Interviewer: The target is a GTP-binding protein, with this sequence: MSLEKHDLIHELPESKEAIHLLKTNSTHFAKLFDEYHEVDHAVHRVETGAENTSDEYLENLKKKRLNLKDQLFSMIREYEASTAS

The starting minibinder has this sequence: SDDDDENLSPEELARFIRQGLAMRAVQRRRVQMIENKPNPTEEDEEDLRFIQSLVRRNIRRAARHSGNAGARRLYRKLVSLLRMINRVLAQIAQ

The predicted pose of the binder on its target:
């Protein structure tokens, strides 16, 4: 019950506009965003006991989630840095 | 027909230019990444064609505001990006 979803919008509420624009103007970002959400959902299912896996498999999911998050954050920050006057 | 042809307030125009320049930077980086791949995929080509369509639309929108220096700058950067996309698509077709 204490495990949280790692929704990008909840982690970066100030970046809602950037996320929306990137999703609608970049198929690459949209694909990465959907993949992040799917992997996060899978981690949540394992951590809440809805799915049983090896510790190694769960660790690999968490590493994949972090990698996807890093890529998404890089694009968001690049976009926002470009909009700063 | 006047598809996407709206008079932009000064505030809306400034937003369009700012967001357009920022998105152009992100899109150019993606095009460059695809250009550097030895074996671009079918998905990469779909990405390029999607970006191409968006860039073409925003070139037309920027051109309608040629009295504004920011819009002229955005126009030039979008034309440069479109030429890059077309070159990369031609390379993929070889």

Designer: All the structures and binding outcomes discussed here are computed, not measured.

Interviewer: The first candidate is M23W, in the binder's first helix, where the methionine rests against the target's L21, L22, N25 and Y79. What does tryptophan do?

Designer: It comes out far behind the starting design in the prediction. The complex has no reliable modelled arrangement, so there are no new contacts to read. A large, rigid double ring may simply not fit where the flexible methionine lies.

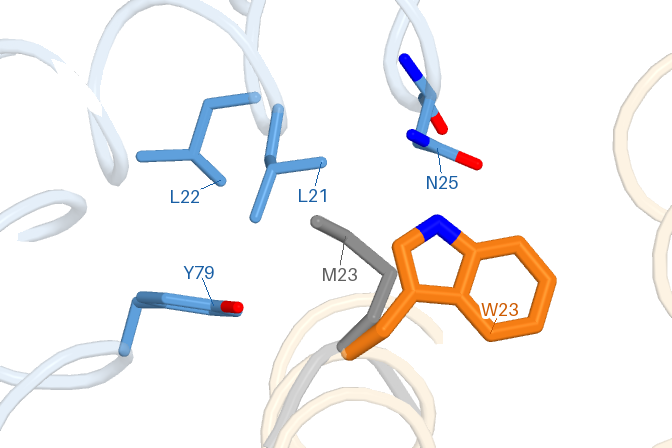
M23W laid onto the earlier design's pose, with the old side chain in gray, the new one in orange and target residues L21, L22, N25 and Y79 in blue. The close-ups each come from a single predicted structure, whose polar contacts are dashed; the description keeps to bonds found in a majority of the models.

Interviewer: What about R15H? That arginine lies earlier in the same helix and has no consistent contact with the target.

Designer: Predicted affinity falls sharply, and the binder cannot be placed on the target with confidence. The contacts don't explain this. Losing a positive charge or weakening the helix could matter, but both are guesses.

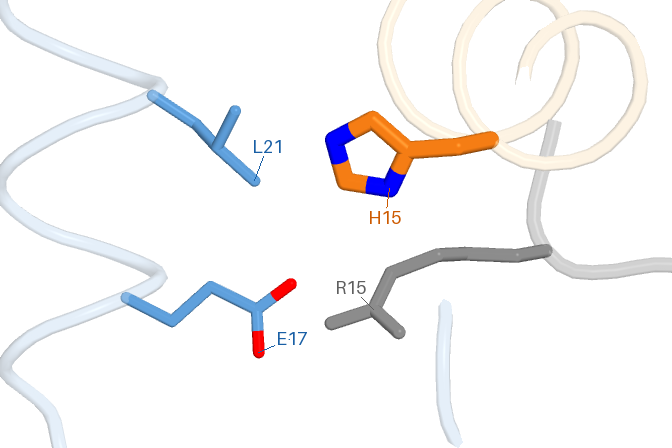
R15H on the binder, with target residues E17 and L21.

Interviewer: Suppose the methionine lying against the target's L21, L22, N25 and Y79 becomes isoleucine, M23I.

Designer: That outperforms the starting design in silico and becomes the running best. Isoleucine touches the same target residues, so the gain probably comes from shape. It is still hydrophobic, but shorter and branched, with less flexibility to give up on binding.

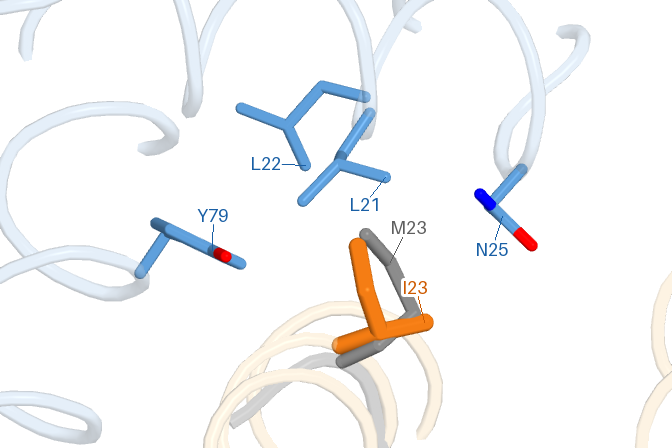
M23I on the binder, with target residues L21, L22, N25 and Y79.

Interviewer: With I23 carried forward, next is R30Q, further along the first helix. The arginine leans on the target's H28.

Designer: The modelled interface improves, and R30Q joins the running best. Glutamine keeps the H28 contact and forms hydrogen bonds to the target's T27 side chain and the backbone of T27 and H28. Binder D47 also settles against T27, although binder I23 and V26 lose some packing. The amide can both donate and accept hydrogen bonds, which likely suits this polar patch.

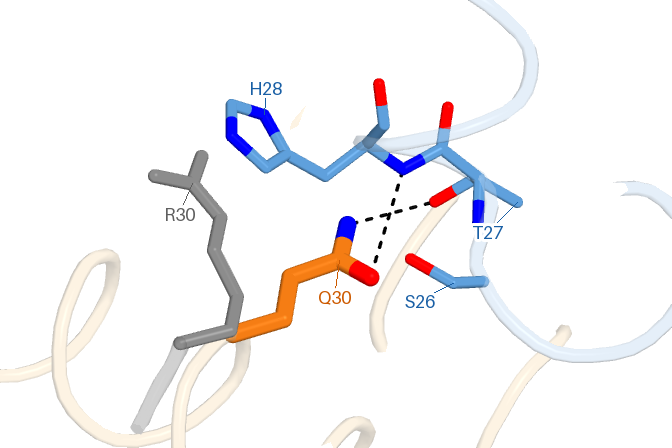
R30Q on the binder, with target residues S26, T27 and H28.

Interviewer: Binder Q19, in the first helix, hydrogen-bonds to the target's E17 and touches L21. How does Q19R fare?

Designer: Predicted affinity is about unchanged, so Q19 stays. Arginine makes a salt bridge with E17 and still touches L21. Pairing charges means partly stripping them of water, which may leave little advantage over the original hydrogen bond.

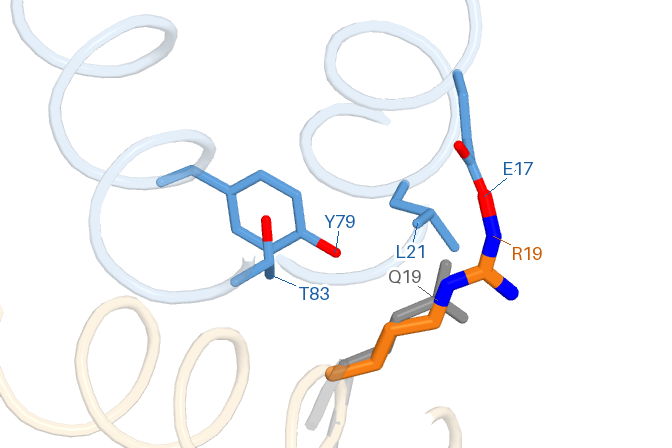
Q19R on the binder, with target residues E17, L21, Y79 and T83.

Interviewer: And Q19F, putting an aromatic ring in place of that glutamine beside the target's E17 and L21?

Designer: It underperforms the running best in silico. Phenylalanine loses both contacts and lies against the target's T83 instead, as does binder R18. That packing apparently cannot replace a polar partner for E17 together with contact to L21, which glutamine and arginine both provide.

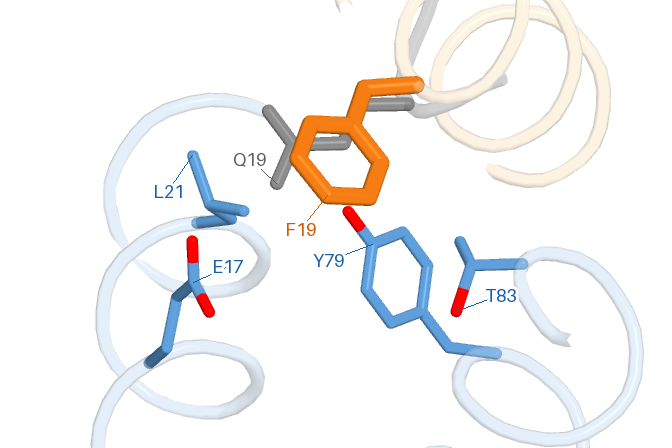
Q19F on the binder, with target residues E17, L21, Y79 and T83.

Interviewer: In the binder's second helix, F50 sits against the target's T27. What happens with F50M?

Designer: Predicted affinity falls, and F50 is kept. Methionine still reaches T27, so the contacts alone don't account for the drop. A flat, rigid ring may offer the threonine a better surface than a flexible chain does.

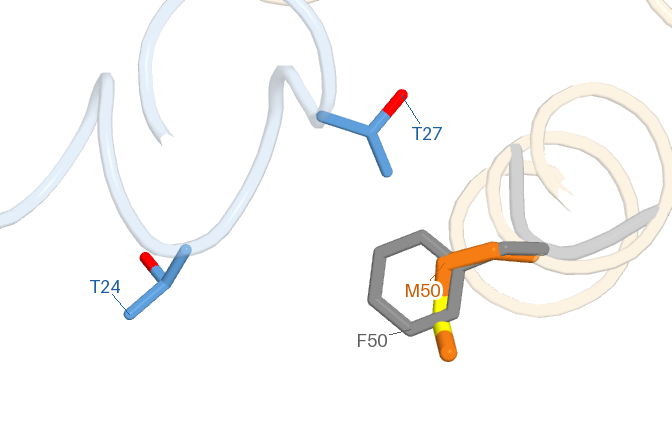
F50M on the binder, with target residues T24 and T27.

Interviewer: Back in the first helix, there is I23H. In the running best, the isoleucine's steady contact is with the target's N25.

Designer: This candidate comes out far behind in the prediction, with no trustworthy placement on the target. Although N25 is polar, the target's L21, L22 and Y79 are close by, and a polar ring probably matches those surroundings poorly in both shape and chemistry.

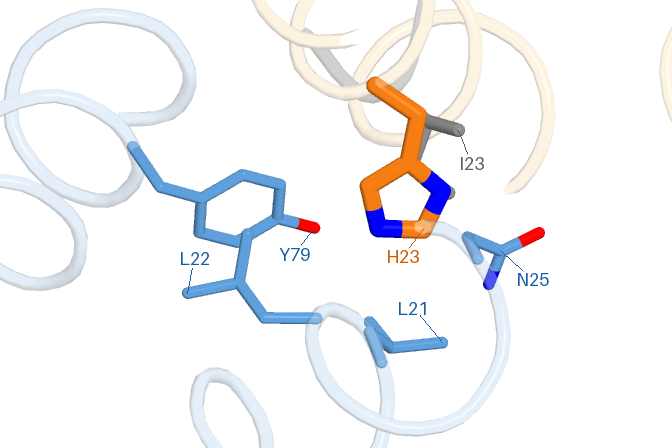
I23H laid onto the earlier design's pose, with target residues L21, L22, N25 and Y79.

Interviewer: M84L is in the binder's third helix, at a methionine with no lasting target contact. Does it matter?

Designer: It comes out about level in the prediction and is not carried forward. Leucine doesn't engage the target either. Exchanging similar hydrophobic residues away from the interface seems to disturb little.

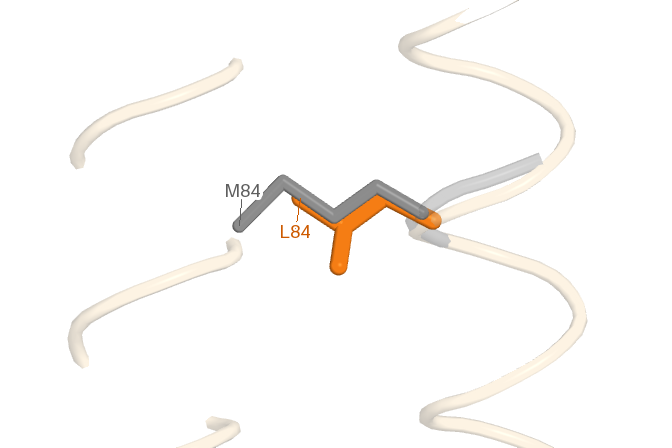
M84L on the binder, with no target residue near enough to be drawn.

Interviewer: What about V26M? This valine, in the binder's first helix, rests on the target's L22.

Designer: The modelled interface deteriorates badly. Methionine touches the target's Y79 as well as L22, but binder Q30 loses its hydrogen bond to the backbone of target T27, and binder D47 loses its own bond to T27. The longer side chain may shift the binder enough to spoil that polar geometry. A local gain in contact can carry a cost elsewhere.

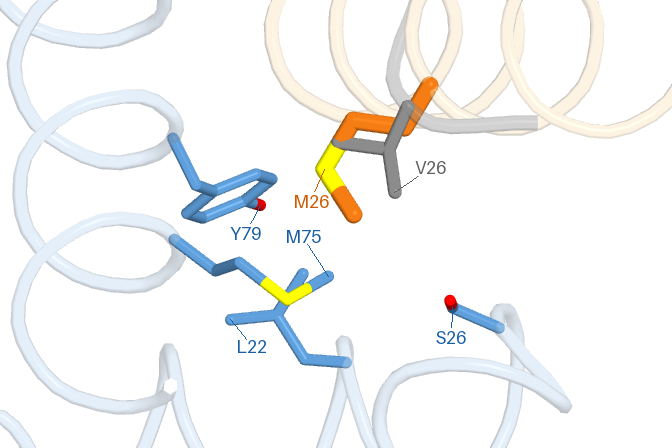
V26M on the binder, with target residues L22, S26, M75 and Y79.

Interviewer: One helical turn earlier, binder A22 has its methyl group against the target's Y79. What does A22G do?

Designer: Predicted affinity rises, so G22 joins I23 and Q30 in the running best. Glycine only grazes the target's Y79, S82 and T83, but its neighbours gain packing: binder Q19 with target E17, binder I23 with target L21, and binder V26 with target M75. Binder E43 loses packing against target K31. Removing the methyl plausibly lets the helix sit closer, outweighing glycine's usual cost to helix stability.

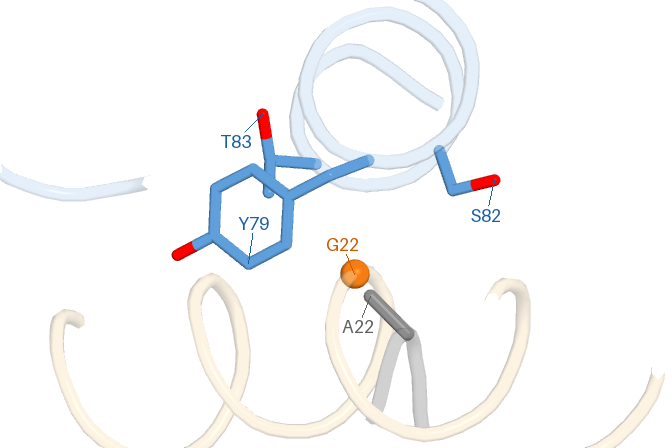
A22G on the binder, with target residues Y79, S82 and T83.

Interviewer: Then G22T puts threonine where that glycine skims the target's Y79, S82 and T83. How does it compare?

Designer: It underperforms in silico by a wide margin. Threonine presses against those residues, and binder E43 regains its packing on target K31, but the contacts that binder Q19, I23 and V26 have just gained disappear. This reversal supports the idea that a side chain here props the helix away from the target.

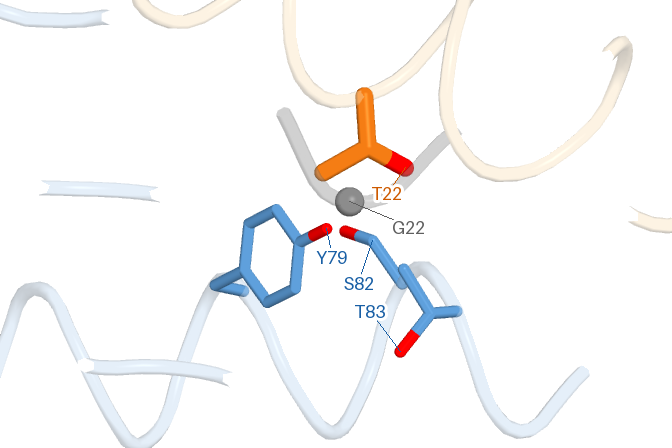
G22T on the binder, with target residues Y79, S82 and T83.

Interviewer: Binder Q27, also in the first helix, hydrogen-bonds to the backbone of the target's N25. What comes of Q27E?

Designer: Predicted affinity falls steeply. Glutamate hardly contacts N25, and the packing around it shifts, with contacts to the target's L21 and M75 lost and others to Y79 and K31 gained. Glutamine probably donates its hydrogen bond to a backbone carbonyl. Charged glutamate is nearly the same shape but cannot act as that donor.

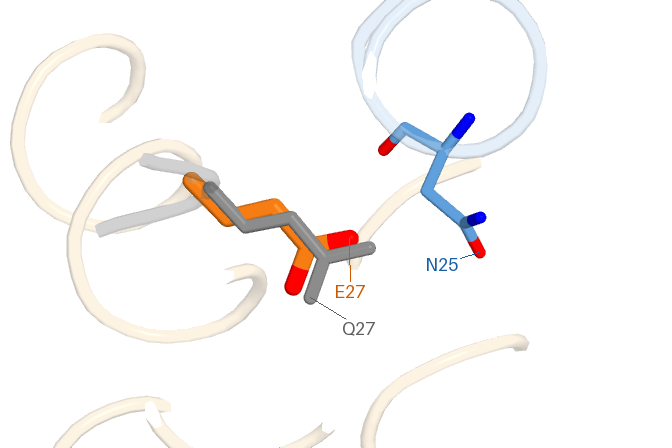
Q27E on the binder, with target residue N25.

Interviewer: Binder Q30 now hydrogen-bonds to the target's S26 and T27 and to the backbone of T27 and H28, while lying against H28. What about Q30A?

Designer: The modelled interface deteriorates greatly. Alanine makes only a glancing contact with H28. Its methyl group cannot form any of those hydrogen bonds, and their loss is the likely cause.

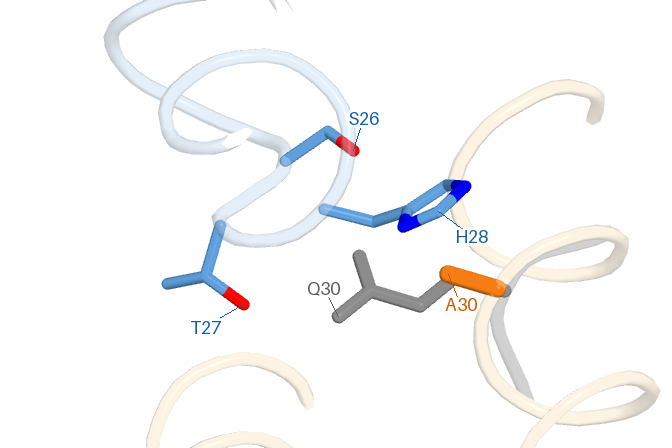
Q30A on the binder, with target residues S26, T27 and H28.

Interviewer: Next door, binder R29 has a salt bridge with the target's E78, a hydrogen bond to S74 and packing against M75. How does R29S do?

Designer: Predicted affinity holds roughly steady, and the running best keeps R29. Serine hydrogen-bonds to E78, while binder V26 trades its contact with target M75 for one with E78. These may compensate, or the arginine may contribute less than its contacts suggest.

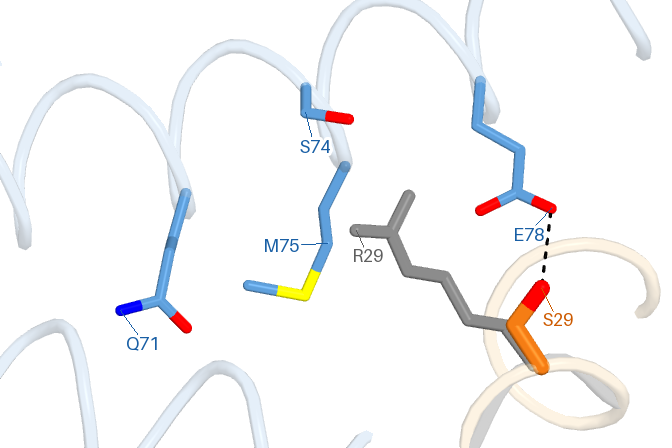
R29S on the binder, with target residues Q71, S74, M75 and E78.

Interviewer: With G22 in place, binder I23 touches the target's L21 and N25. What does I23W do in this setting?

Designer: It comes out far behind in the prediction. Tryptophan touches both residues and hydrogen-bonds to the N25 backbone, but binder Q27 loses its bond to that backbone. Binder Q19 and R29 also lose packing against the target's E17 and M75, respectively. The bulky ring appears to make room for itself at its neighbours' expense.

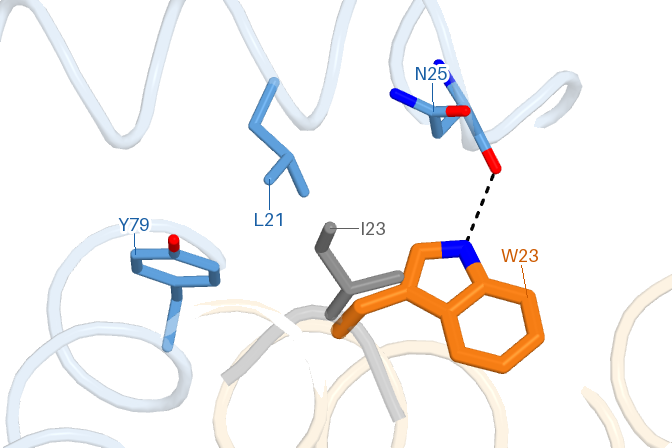
I23W on the binder, with target residues L21, N25 and Y79.

Interviewer: Binder V26 now nestles among the target's L22, M75 and Y79. And V26Y?

Designer: That candidate underperforms severely in silico, and no dependable bound arrangement emerges. Since methionine also fares poorly here, the likely reading is that the space suits a small hydrophobic side chain and tyrosine overfills it.

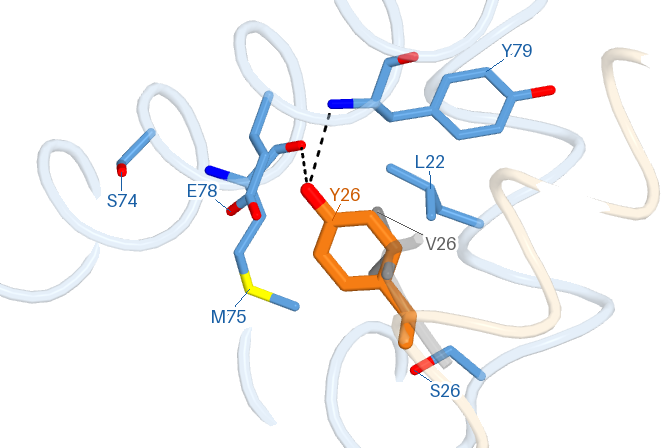
V26Y on the binder, with target residues including L22, M75, E78 and Y79.

Interviewer: I23M restores the starting residue, replacing the isoleucine that contacts the target's L21 and N25. What is the result?

Designer: Predicted affinity falls a long way. Methionine reaches the target's L22 and Y79 as well as L21 and N25, and binder R29 gains packing on target E78. However, R29 loses its hydrogen bond to target S74, and the packing that binder Q19 and V26 gained with glycine is gone. The longer chain may prevent the close seating that G22 seems to allow.

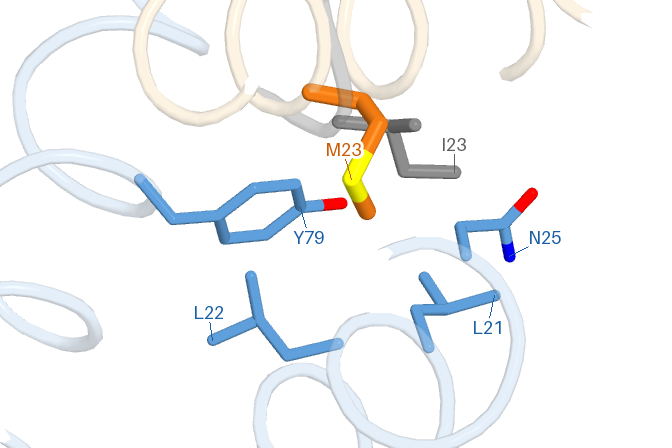
I23M on the binder, with target residues L21, L22, N25 and Y79.

Interviewer: Q30S puts serine in place of the glutamine that hydrogen-bonds with the target's S26, T27 and H28. Where does it land?

Designer: It comes out behind the running best in the prediction, so Q30 stays. Serine only brushes S26 and H28. The setback is smaller than with alanine, but a hydroxyl on so short a side chain apparently cannot reach the partners that glutamine does.

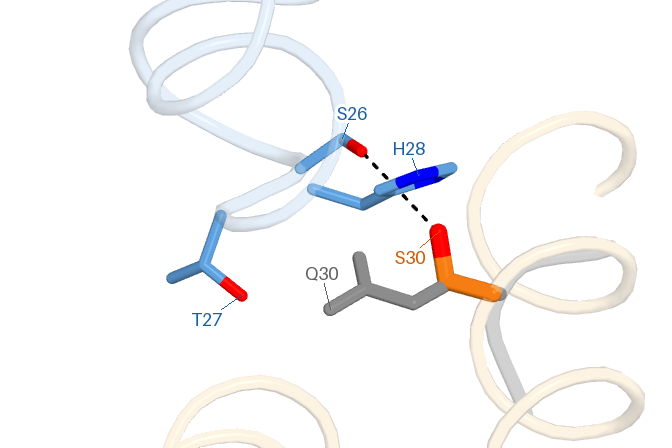
Q30S on the binder, with target residues S26, T27 and H28.

Interviewer: Which design is the best overall?

Designer: The one carrying A22G/M23I/R30Q. It comes out far ahead of the starting design in the prediction, and its interface is modelled with confidence. Its sequence is: SDDDDENLSPEELARFIRQGLGIRAVQRRQVQMIENKPNPTEEDEEDLRFIQSLVRRNIRRAARHSGNAGARRLYRKLVSLLRMINRVLAQIAQ

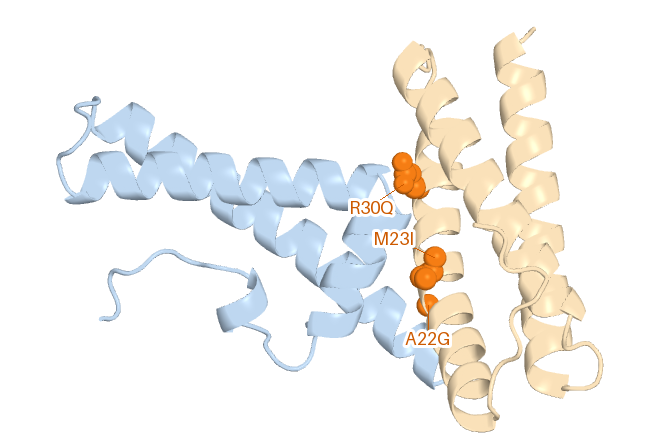
The whole final complex, with the target in pale blue, the binder in pale orange and the side chains that differ from the start as orange spheres.

Interviewer: So what does this target want from a binder?

Designer: The predictions favor a first helix with compact residues facing the target's L21, L22, M75 and Y79: glycine at binder position 22, isoleucine at 23 and valine at 26. Beside these, they favor neutral amides long enough to reach the target's backbone, with binder Q27 bonding to N25 and binder Q30 to the stretch from S26 to H28.

Around that core, binder position 19 suits a long polar side chain that can pair with target E17, and phenylalanine is preferred to methionine at 50, against target T27. Binder E43 and D47 form modelled salt bridges with target K31, though no candidate tests them. Serine at binder position 29 and leucine at 84 make little difference.

The predictions argue against added bulk at binder positions 22 and 26, rings or methionine at 23, glutamate at 27, and either short side chains or arginine at 30. They also disfavor histidine at 15, for unclear reasons. Overall, they favor side chains that fit while preserving their neighbours' packing and hydrogen bonds, even over ones that touch more of the target themselves.